Biochemist: The surface this binder covers is mostly loop, with a proline-rich patch beside an extended, largely hydrophobic stretch. It belongs to a cupin type-2 domain-containing protein from Actinomycetes.

The target sequence is: MSNQDSVPGTGRQTPSEGWKTAVTMLQDAAPISVPEGASAMTLHVEWEPGDPGTPPHRHSGPAFGYVIEGAVRFELEGELERVVEAGGTFWEPGGDPIHYQDGNALADARTRFVVTMMCAPGKPMLELVDAEELEQRAHLRAPRPTD

The starting minibinder, 84 residues long, is: SKLEAWAAEKRREALAVARELAAALGPGARIVEVIEQVTRYPSPDGSELLVTAAFEVRVVSDRGPSLFMIQSEPVPAEELEDDD

This is the structural model for those sequences.
Amino acid sequence: MSNQDSVPGTGRQTPSEGWKTAVTMLQDAAPISVPEGASAMTLHVEWEPGDPGTPPHRHSGPAFGYVIEGAVRFELEGELERVVEAGGTFWEPGGDPIHYQDGNALADARTRFVVTMMCAPGKPMLELVDAEELEQRAHLRAPRPTD
Amino acid sequence: SKLEAWAAEKRREALAVARELAAALGPGARIVEVIEQVTRYPSPDGSELLVTAAFEVRVVSDRGPSLFMIQSEPVPAEELEDDD
């Protein structure tokens, strides 16, 4: 018996006695460290075409992202910059590493993603890193492939 | 200072945007926290320093808590240096 439920005239459905669920692992982040007393929030973010994103910053705890549409530029201190396309994921541990790039990789289309962040109590969603500290930390940044 | 005046203007603009965003959540929405950060950072090609102001705005409404990040267009840091 073919599974042609979407074709006209066959509308065949087996009874829904099964409970089978298809599961695909998109992200297996490890190791993670969650700040004591952290709260979690999930944000929907939309960037217009060419949006440069947030300036270099830190998060107080781990963050996990899934790209709905478009492409996210992602660069964490110590790692090469990469582009995460729709259906892909990214994550960062928070704490000491600087997040250098998170802008829209597309000049001509919007990007949308969701991100769940676990933030230490009393801390903002992110903390911007100033130019003096960026210079002090420059030796920790991975070589940029296009620079 | 030019920087302080610029940042004060950006805060006023950000709060106006935040009030509109909060109002769209419903008549009972209230802004409960605004965290302002002003930073200087290198442009993508490294040729200059840019300044931006970012505002994390937390709002509580009947839908529960919401968060907005409002960020100014960056400007060259040179434009905000005080005249000698």

How do they meet?

Structural biologist: Three binder strands lie against the target, mainly at its Pro55 and Pro56 and from its Pro124 to Leu134. Every structure and outcome we discuss is computed, and none comes from a measurement.

Biochemist: The first mutant has lysine in place of the binder's Thr39 and tyrosine in place of its Glu56. What happens?

Structural biologist: Predicted affinity decreases sharply. Thr39, on the first strand, rests against target Pro55 and Leu128 and hydrogen-bonds to the Val129 backbone. Glu56, on the second, lies against target Pro124 and Met125 and bonds to the latter's backbone. The mutant cannot be placed reliably, so its contacts are unknown, and either edit could be responsible.

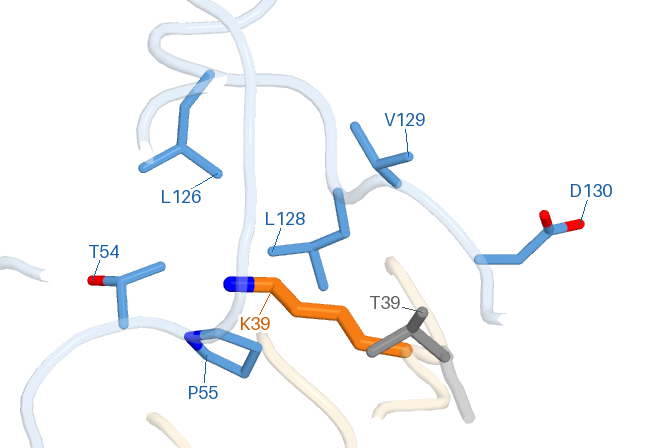
Lysine (orange) in place of Thr39 (gray), with the mutant laid onto the earlier design's pose and target residues including Pro55, Leu128 and Val129 in blue. In every panel, a dashed line is a polar contact in that particular model; some don't hold up in repeat predictions, and the text doesn't count them.

Biochemist: What about leucine in place of Met69, on the third strand?

Structural biologist: The prediction is essentially unchanged, so the starting sequence remains the working design. Methionine sits against target Met125 and Leu126, whereas the shorter leucine only grazes them and Thr54. Binder Gln71 gains a hydrogen bond to the target's Gly53 backbone, which may compensate.

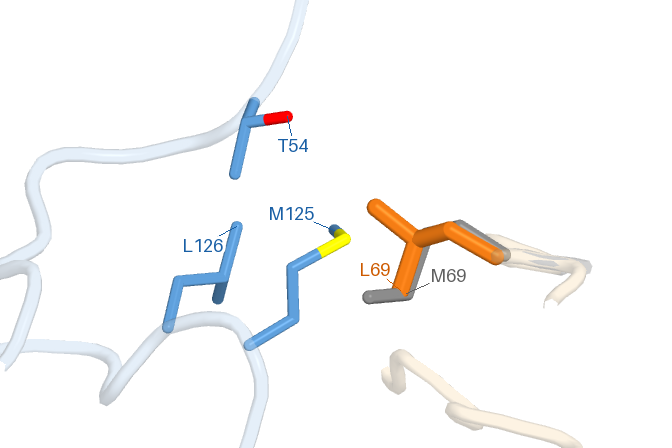
Leucine in place of Met69, with target Thr54, Met125 and Leu126.

Biochemist: And tryptophan in place of Thr52, with tyrosine in place of Arg58?

Structural biologist: That mutant underperforms badly in silico. Both positions are on the second strand, where Thr52 meets target Pro55 and Arg58 brushes target Met41, Lys123 and Met125. No dependable arrangement emerges with the aromatic rings. Crowding is plausible, but I cannot assign it to either.

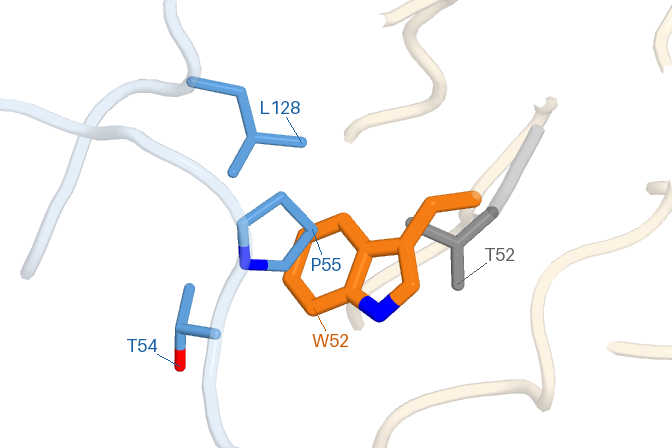
Tryptophan in place of Thr52, with target Thr54, Pro55 and Leu128.

Biochemist: How does glutamate in place of Arg40 fare?

Structural biologist: It comes out behind in the prediction. This first-strand residue keeps its backbone-to-backbone hydrogen bond with target Ala131, while binder Gln71 loses contact with target Pro55. The charge reversal might matter, but the local contacts do not explain the result.

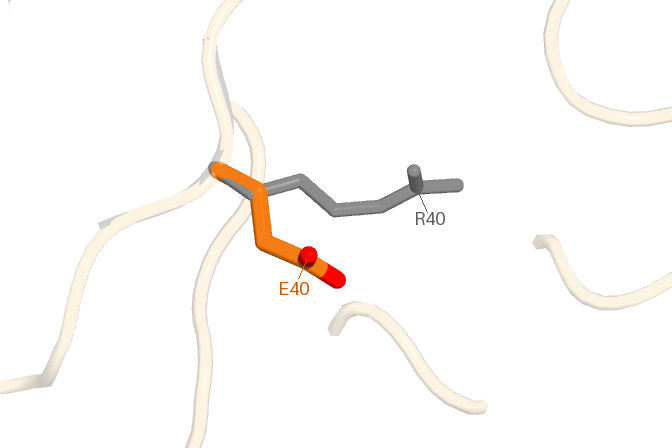
Glutamate in place of Arg40, with no target residue near enough to be drawn.

Biochemist: Take leucine in place of Ala54 and threonine in place of Val60, both on the binder's second strand.

Structural biologist: The modelled interface improves, and both edits enter the working design. Alanine hardly reaches target Leu128, while leucine nestles against Leu126 and Leu128. Binder position 60 has no lasting target contact either way, and binder Leu67 loses touch with target Met41. Extra hydrophobic packing is the likely reason, though neither edit appears alone.

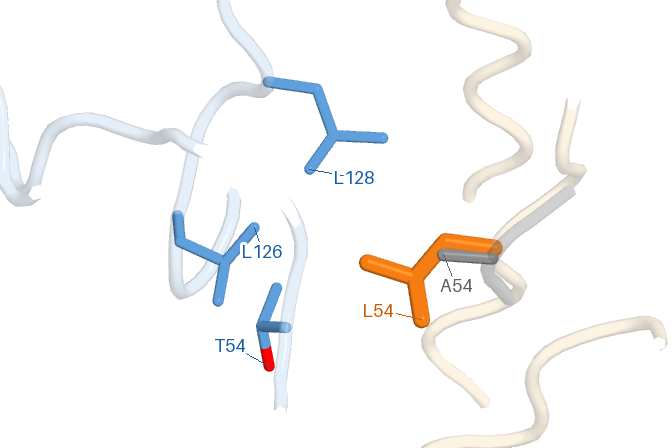
Leucine in place of binder Ala54, with target Thr54, Leu126 and Leu128.

Biochemist: What does arginine in place of Pro44 do?

Structural biologist: Predicted affinity increases, and the working design takes it on. The proline, in a binder loop, has no stable target contact. Arginine forms a salt bridge with target Glu81, hydrogen-bonds to Gln101, lies against Arg73 and bonds through its own backbone to Arg144. These gains apparently outweigh the nearby positive charges of those target arginines. Binder Thr39 and Thr52 also pick up packing against target Pro55.

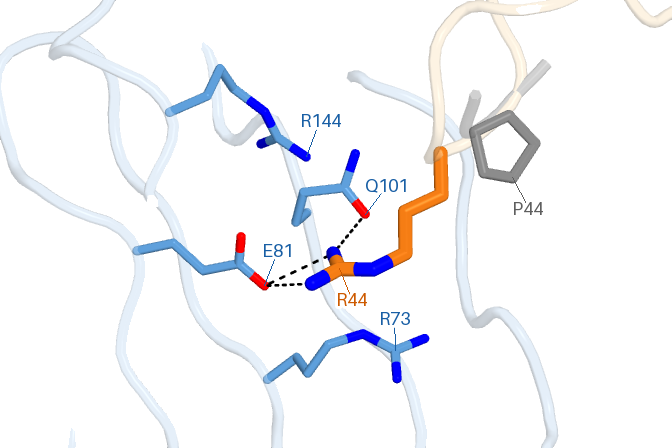
Arginine in place of Pro44, with target Arg73, Glu81, Gln101 and Arg144.

Biochemist: Now valine in place of Arg40, with phenylalanine in place of Glu56?

Structural biologist: This comes out far behind the working design in the prediction. Valine preserves the backbone bond to target Ala131. Phenylalanine covers target Pro124, Met125 and Leu126 but cannot make glutamate's hydrogen bond, and binder Ile35 loses its contact with target Pro124. Hydrophobic bulk may be a poor substitute for that bond, although valine could share the blame.

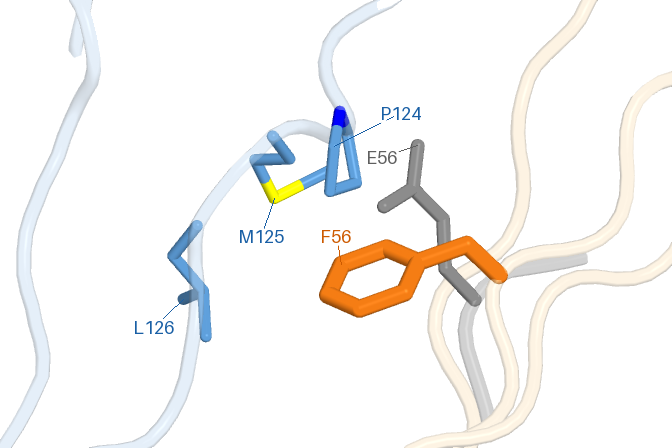
Phenylalanine in place of Glu56, with target Pro124, Met125 and Leu126.

Biochemist: What about phenylalanine in place of Thr39 and glycine in place of Arg44?

Structural biologist: The modelled interface deteriorates severely, leaving no trustworthy placement. Glycine removes the side chain that reaches target Arg73, Glu81 and Gln101, while phenylalanine puts a large ring where a small hydroxyl-bearing residue bonds to the target's Val129 backbone. Either could be costly.

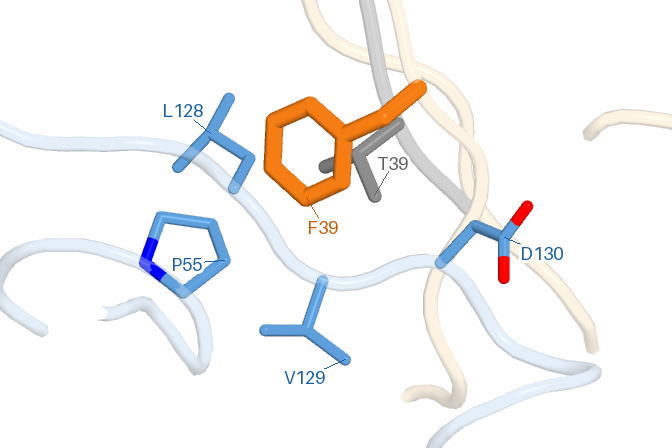
Phenylalanine in place of Thr39, with target Pro55, Leu128, Val129 and Asp130.

Biochemist: And arginine in place of Glu33, on the first strand?

Structural biologist: It comes out about level in silico and is not kept. Glutamate makes no consistent contact, whereas arginine hydrogen-bonds to the backbone of target Gly122. A bond at the rim may gain too little to repay immobilising a long side chain.

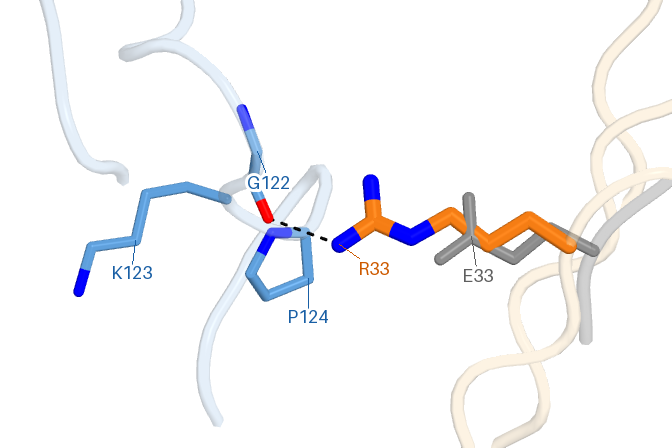
Arginine in place of Glu33, with target Gly122, Lys123 and Pro124.

Biochemist: On the same strand, consider valine in place of Ile35 and phenylalanine in place of Arg40.

Structural biologist: Predicted affinity decreases. Isoleucine presses against target Pro124, which the smaller valine only skims. Phenylalanine retains the backbone bond to target Ala131, but binder Thr39 loses its bond to target Val129. The strand may sit less snugly, through either edit or both.

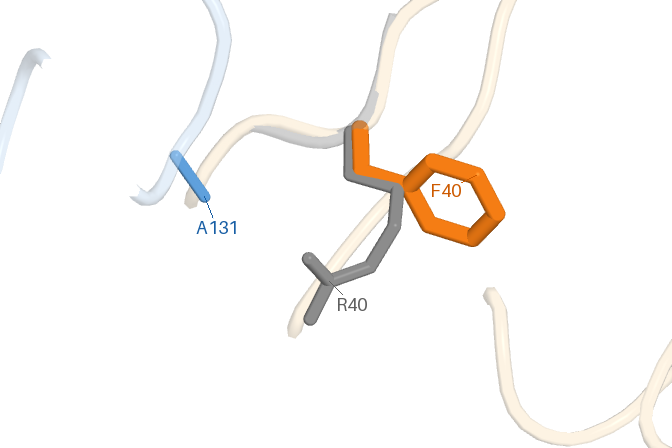
Phenylalanine in place of Arg40, with target Ala131.

Biochemist: How does leucine in place of Met69 behave in the present working design?

Structural biologist: Predicted affinity holds about steady, and methionine stays. Leucine keeps the contact with target Met125 and gives up the one with Leu126, suggesting that the latter matters little from this position.

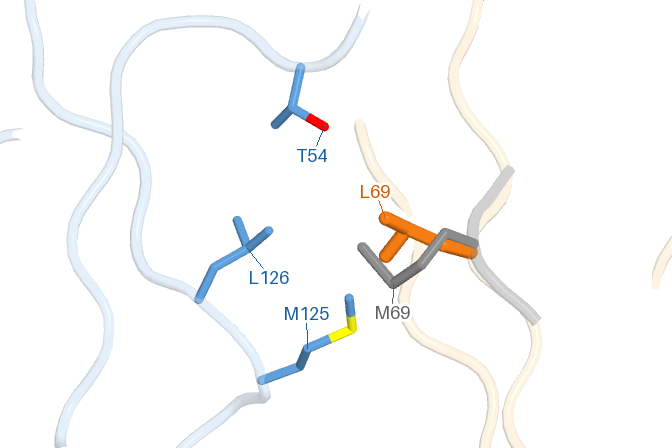
Leucine in place of Met69, beside target Thr54, Met125 and Leu126.

Biochemist: What follows from asparagine in place of Gln37?

Structural biologist: The mutant underperforms by a wide margin in silico. From the first strand, glutamine hydrogen-bonds to the backbone of target Leu126 and Leu128 and also leans on Leu128. Asparagine keeps the packing but loses the bonds. It carries the same amide on a chain one carbon shorter, so reach is probably what counts.

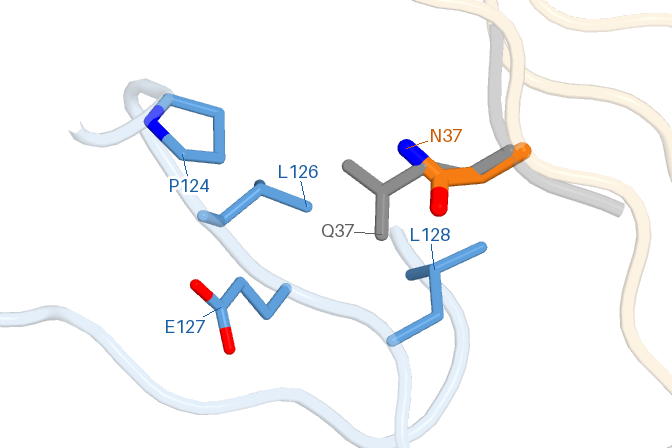
Asparagine in place of Gln37, with target Pro124, Leu126, Glu127 and Leu128.

Biochemist: And valine in place of Leu49, with glutamine in place of Glu56?

Structural biologist: Predicted affinity decreases steeply. On the second strand, valine loses leucine's faint contact with target Ala131. Glutamine bonds to the backbone of target Met125 and Leu126 but lacks glutamate's packing against Pro124 and Met125. Hydrogen bonding alone may not suffice there, although the valine prevents a clean conclusion.

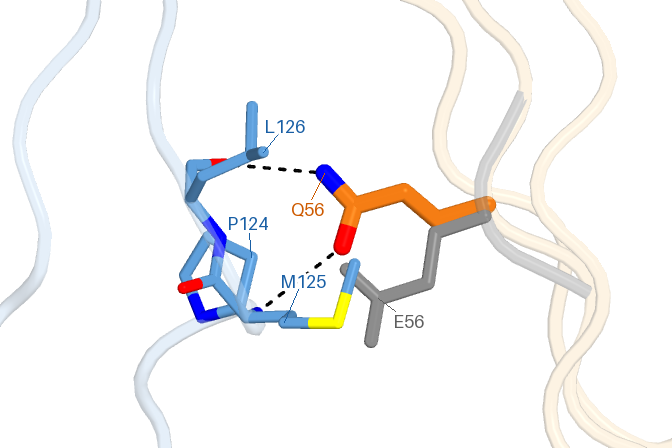
Glutamine in place of Glu56, with target Pro124, Met125 and Leu126.

Biochemist: Suppose the binder has valine in place of Thr52 and leucine in place of Met69.

Structural biologist: That outperforms the working design in silico, and both edits are carried forward. Valine meets target Pro55 as threonine does, and leucine holds target Met125 but not Leu126. Binder Arg44 trades its hydrogen bond to target Gln101 for packing and gains a bond to the Asp102 backbone. Binder Thr39 loses its contacts with target Pro55 and Val129. Since leucine alone makes little difference, I suspect that nonpolar valine suits the proline ring better, though it may need the leucine alongside.

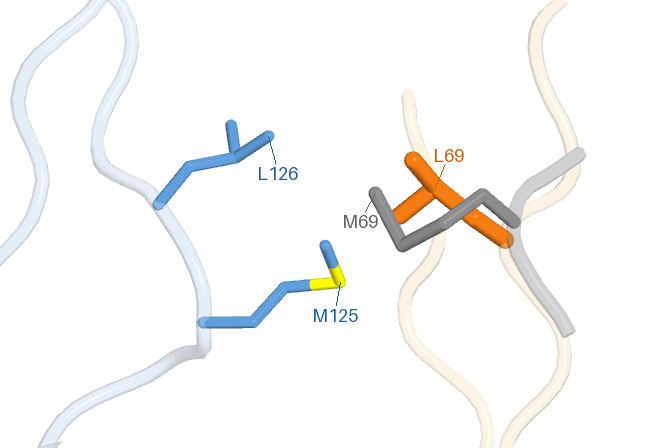
Leucine in place of Met69, with target Met125 and Leu126.

Biochemist: What about tyrosine in place of Arg40 and isoleucine in place of Leu49?

Structural biologist: The pair comes out behind in the prediction. Tyrosine maintains the backbone bond with target Ala131, while isoleucine loses leucine's light touch on that residue. Binder Arg44 also lets go of target Gln101 and Asp102, so the cost may arise indirectly, in the loop between the edits.

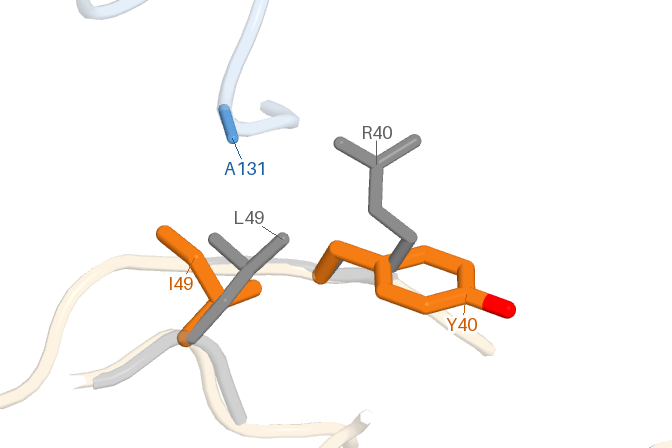
Tyrosine in place of Arg40 and isoleucine in place of Leu49, with target Ala131.

Biochemist: How about proline in place of Arg44 and glutamine in place of Leu69?

Structural biologist: The modelled interface deteriorates. Proline gives up arginine's salt bridge to target Glu81 and its contacts with Arg73, Gln101 and Asp102. Glutamine stays against target Met125 and adds a hydrogen bond to target Thr54. The earlier gain from arginine alone points to its removal as a cause, while glutamine's effect remains unresolved.

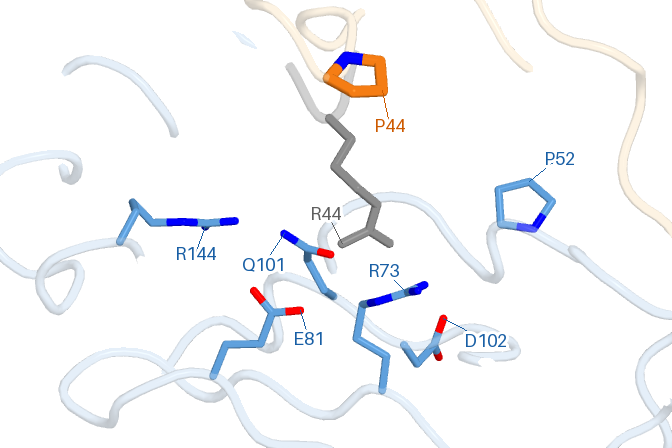
Proline in place of Arg44, with target residues including Arg73, Glu81, Gln101 and Asp102.

Biochemist: And leucine in place of Pro42, with tyrosine in place of Glu56?

Structural biologist: It underperforms heavily in silico, and its position on the target is too uncertain to describe. The edits replace a rigid first-strand proline that rests on target Leu134 and the glutamate that engages target Pro124 and Met125. I cannot separate their effects.

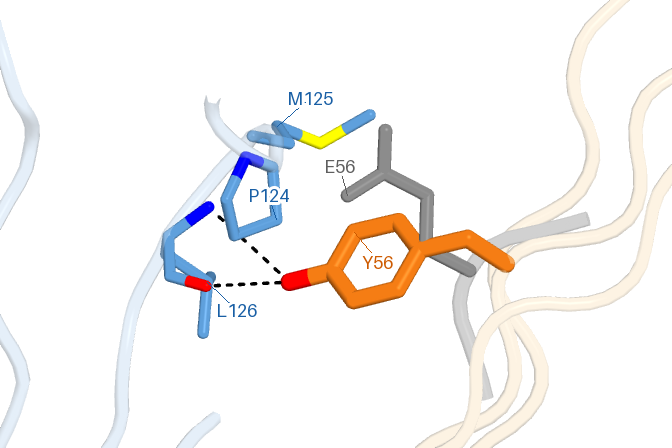
Tyrosine in place of Glu56, with target Pro124, Met125 and Leu126.

Biochemist: What happens with arginine in place of Pro42 and tyrosine in place of Gln71?

Structural biologist: Predicted affinity decreases greatly. Arginine abandons proline's contact with target Leu134 and only brushes Gln101. On the third strand, tyrosine swaps glutamine's bond to the target's Gly53 backbone for packing and hydrogen bonding with target Thr54. Binder Arg44 also stops resting on target Arg73 and Gln101. The new contacts seem not to repay the combined losses.

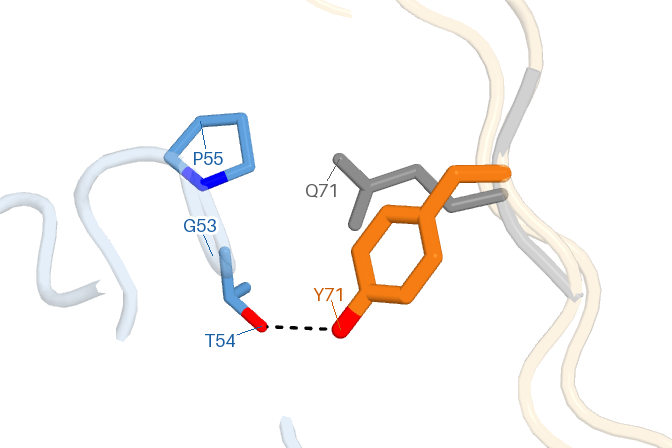
Tyrosine in place of Gln71, with target Gly53, Thr54 and Pro55.

Biochemist: And methionine in place of Arg40, with glutamine in place of Tyr41?

Structural biologist: This mutant falls far behind in the prediction. Methionine keeps the backbone bond to target Ala131, and glutamine, like tyrosine, lies against target Pro55 and Pro56. However, binder Arg44 loses its salt bridge to target Glu81 and its packing with Arg73 and Gln101. Aromatic rings stack well on prolines, so tyrosine may steady the first strand and the loop beyond it, but neither edit is isolated.

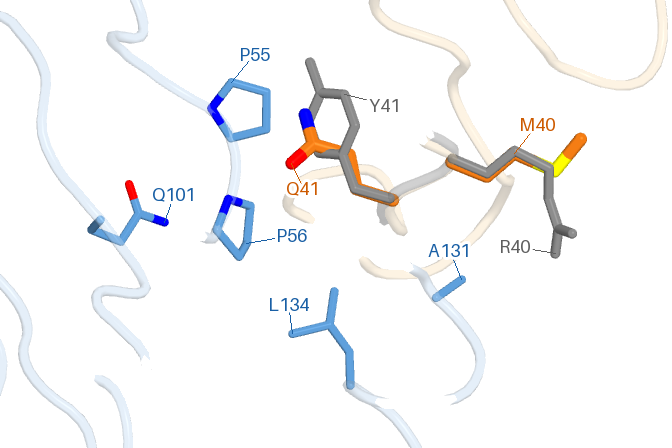
Glutamine in place of Tyr41 and methionine in place of Arg40, with target Pro55, Pro56, Gln101, Ala131 and Leu134.

Biochemist: Which design is best overall?

Structural biologist: The one with arginine in place of Pro44, valine in place of Thr52, leucine in place of Ala54, threonine in place of Val60 and leucine in place of Met69. It far outperforms the start in silico, and its interface is predicted with confidence.

Its sequence is: SKLEAWAAEKRREALAVARELAAALGPGARIVEVIEQVTRYPSRDGSELLVVALFEVRVTSDRGPSLFLIQSEPVPAEELEDDD

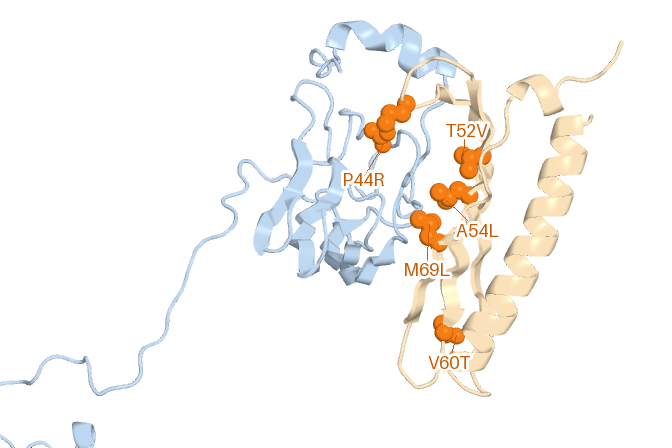
The final complex, with the target pale blue, the binder pale orange and the side chains that differ from the start as orange spheres.

Biochemist: So what does this target want from a binder?

Structural biologist: The predictions favor polar side chains that reach its exposed backbone, surrounded by nonpolar packing. The clearest evidence supports binder Gln37, long enough to bond to target Leu126 and Leu128, and binder Arg44, which pairs with target Glu81. They also favor keeping binder Glu56 against target Pro124 and Met125, though its replacements always come with another edit.

For packing, the favored binder has Val52 and Tyr41 at the target's proline patch, Leu54 at its leucines, Ile35 on target Pro124 and Pro42 on target Leu134, all inferred from paired edits. At binder position 69, either methionine or leucine serves against target Met125.

The predictions discourage shortening binder Gln37 and, less certainly, putting bulky residues at binder positions 39, 52 or 56. Every mutant replacing Arg40 also falls behind, although its backbone bond survives. Above all, they favor additions that leave the neighbouring interactions largely intact, since a new contact alone does not ensure higher predicted affinity.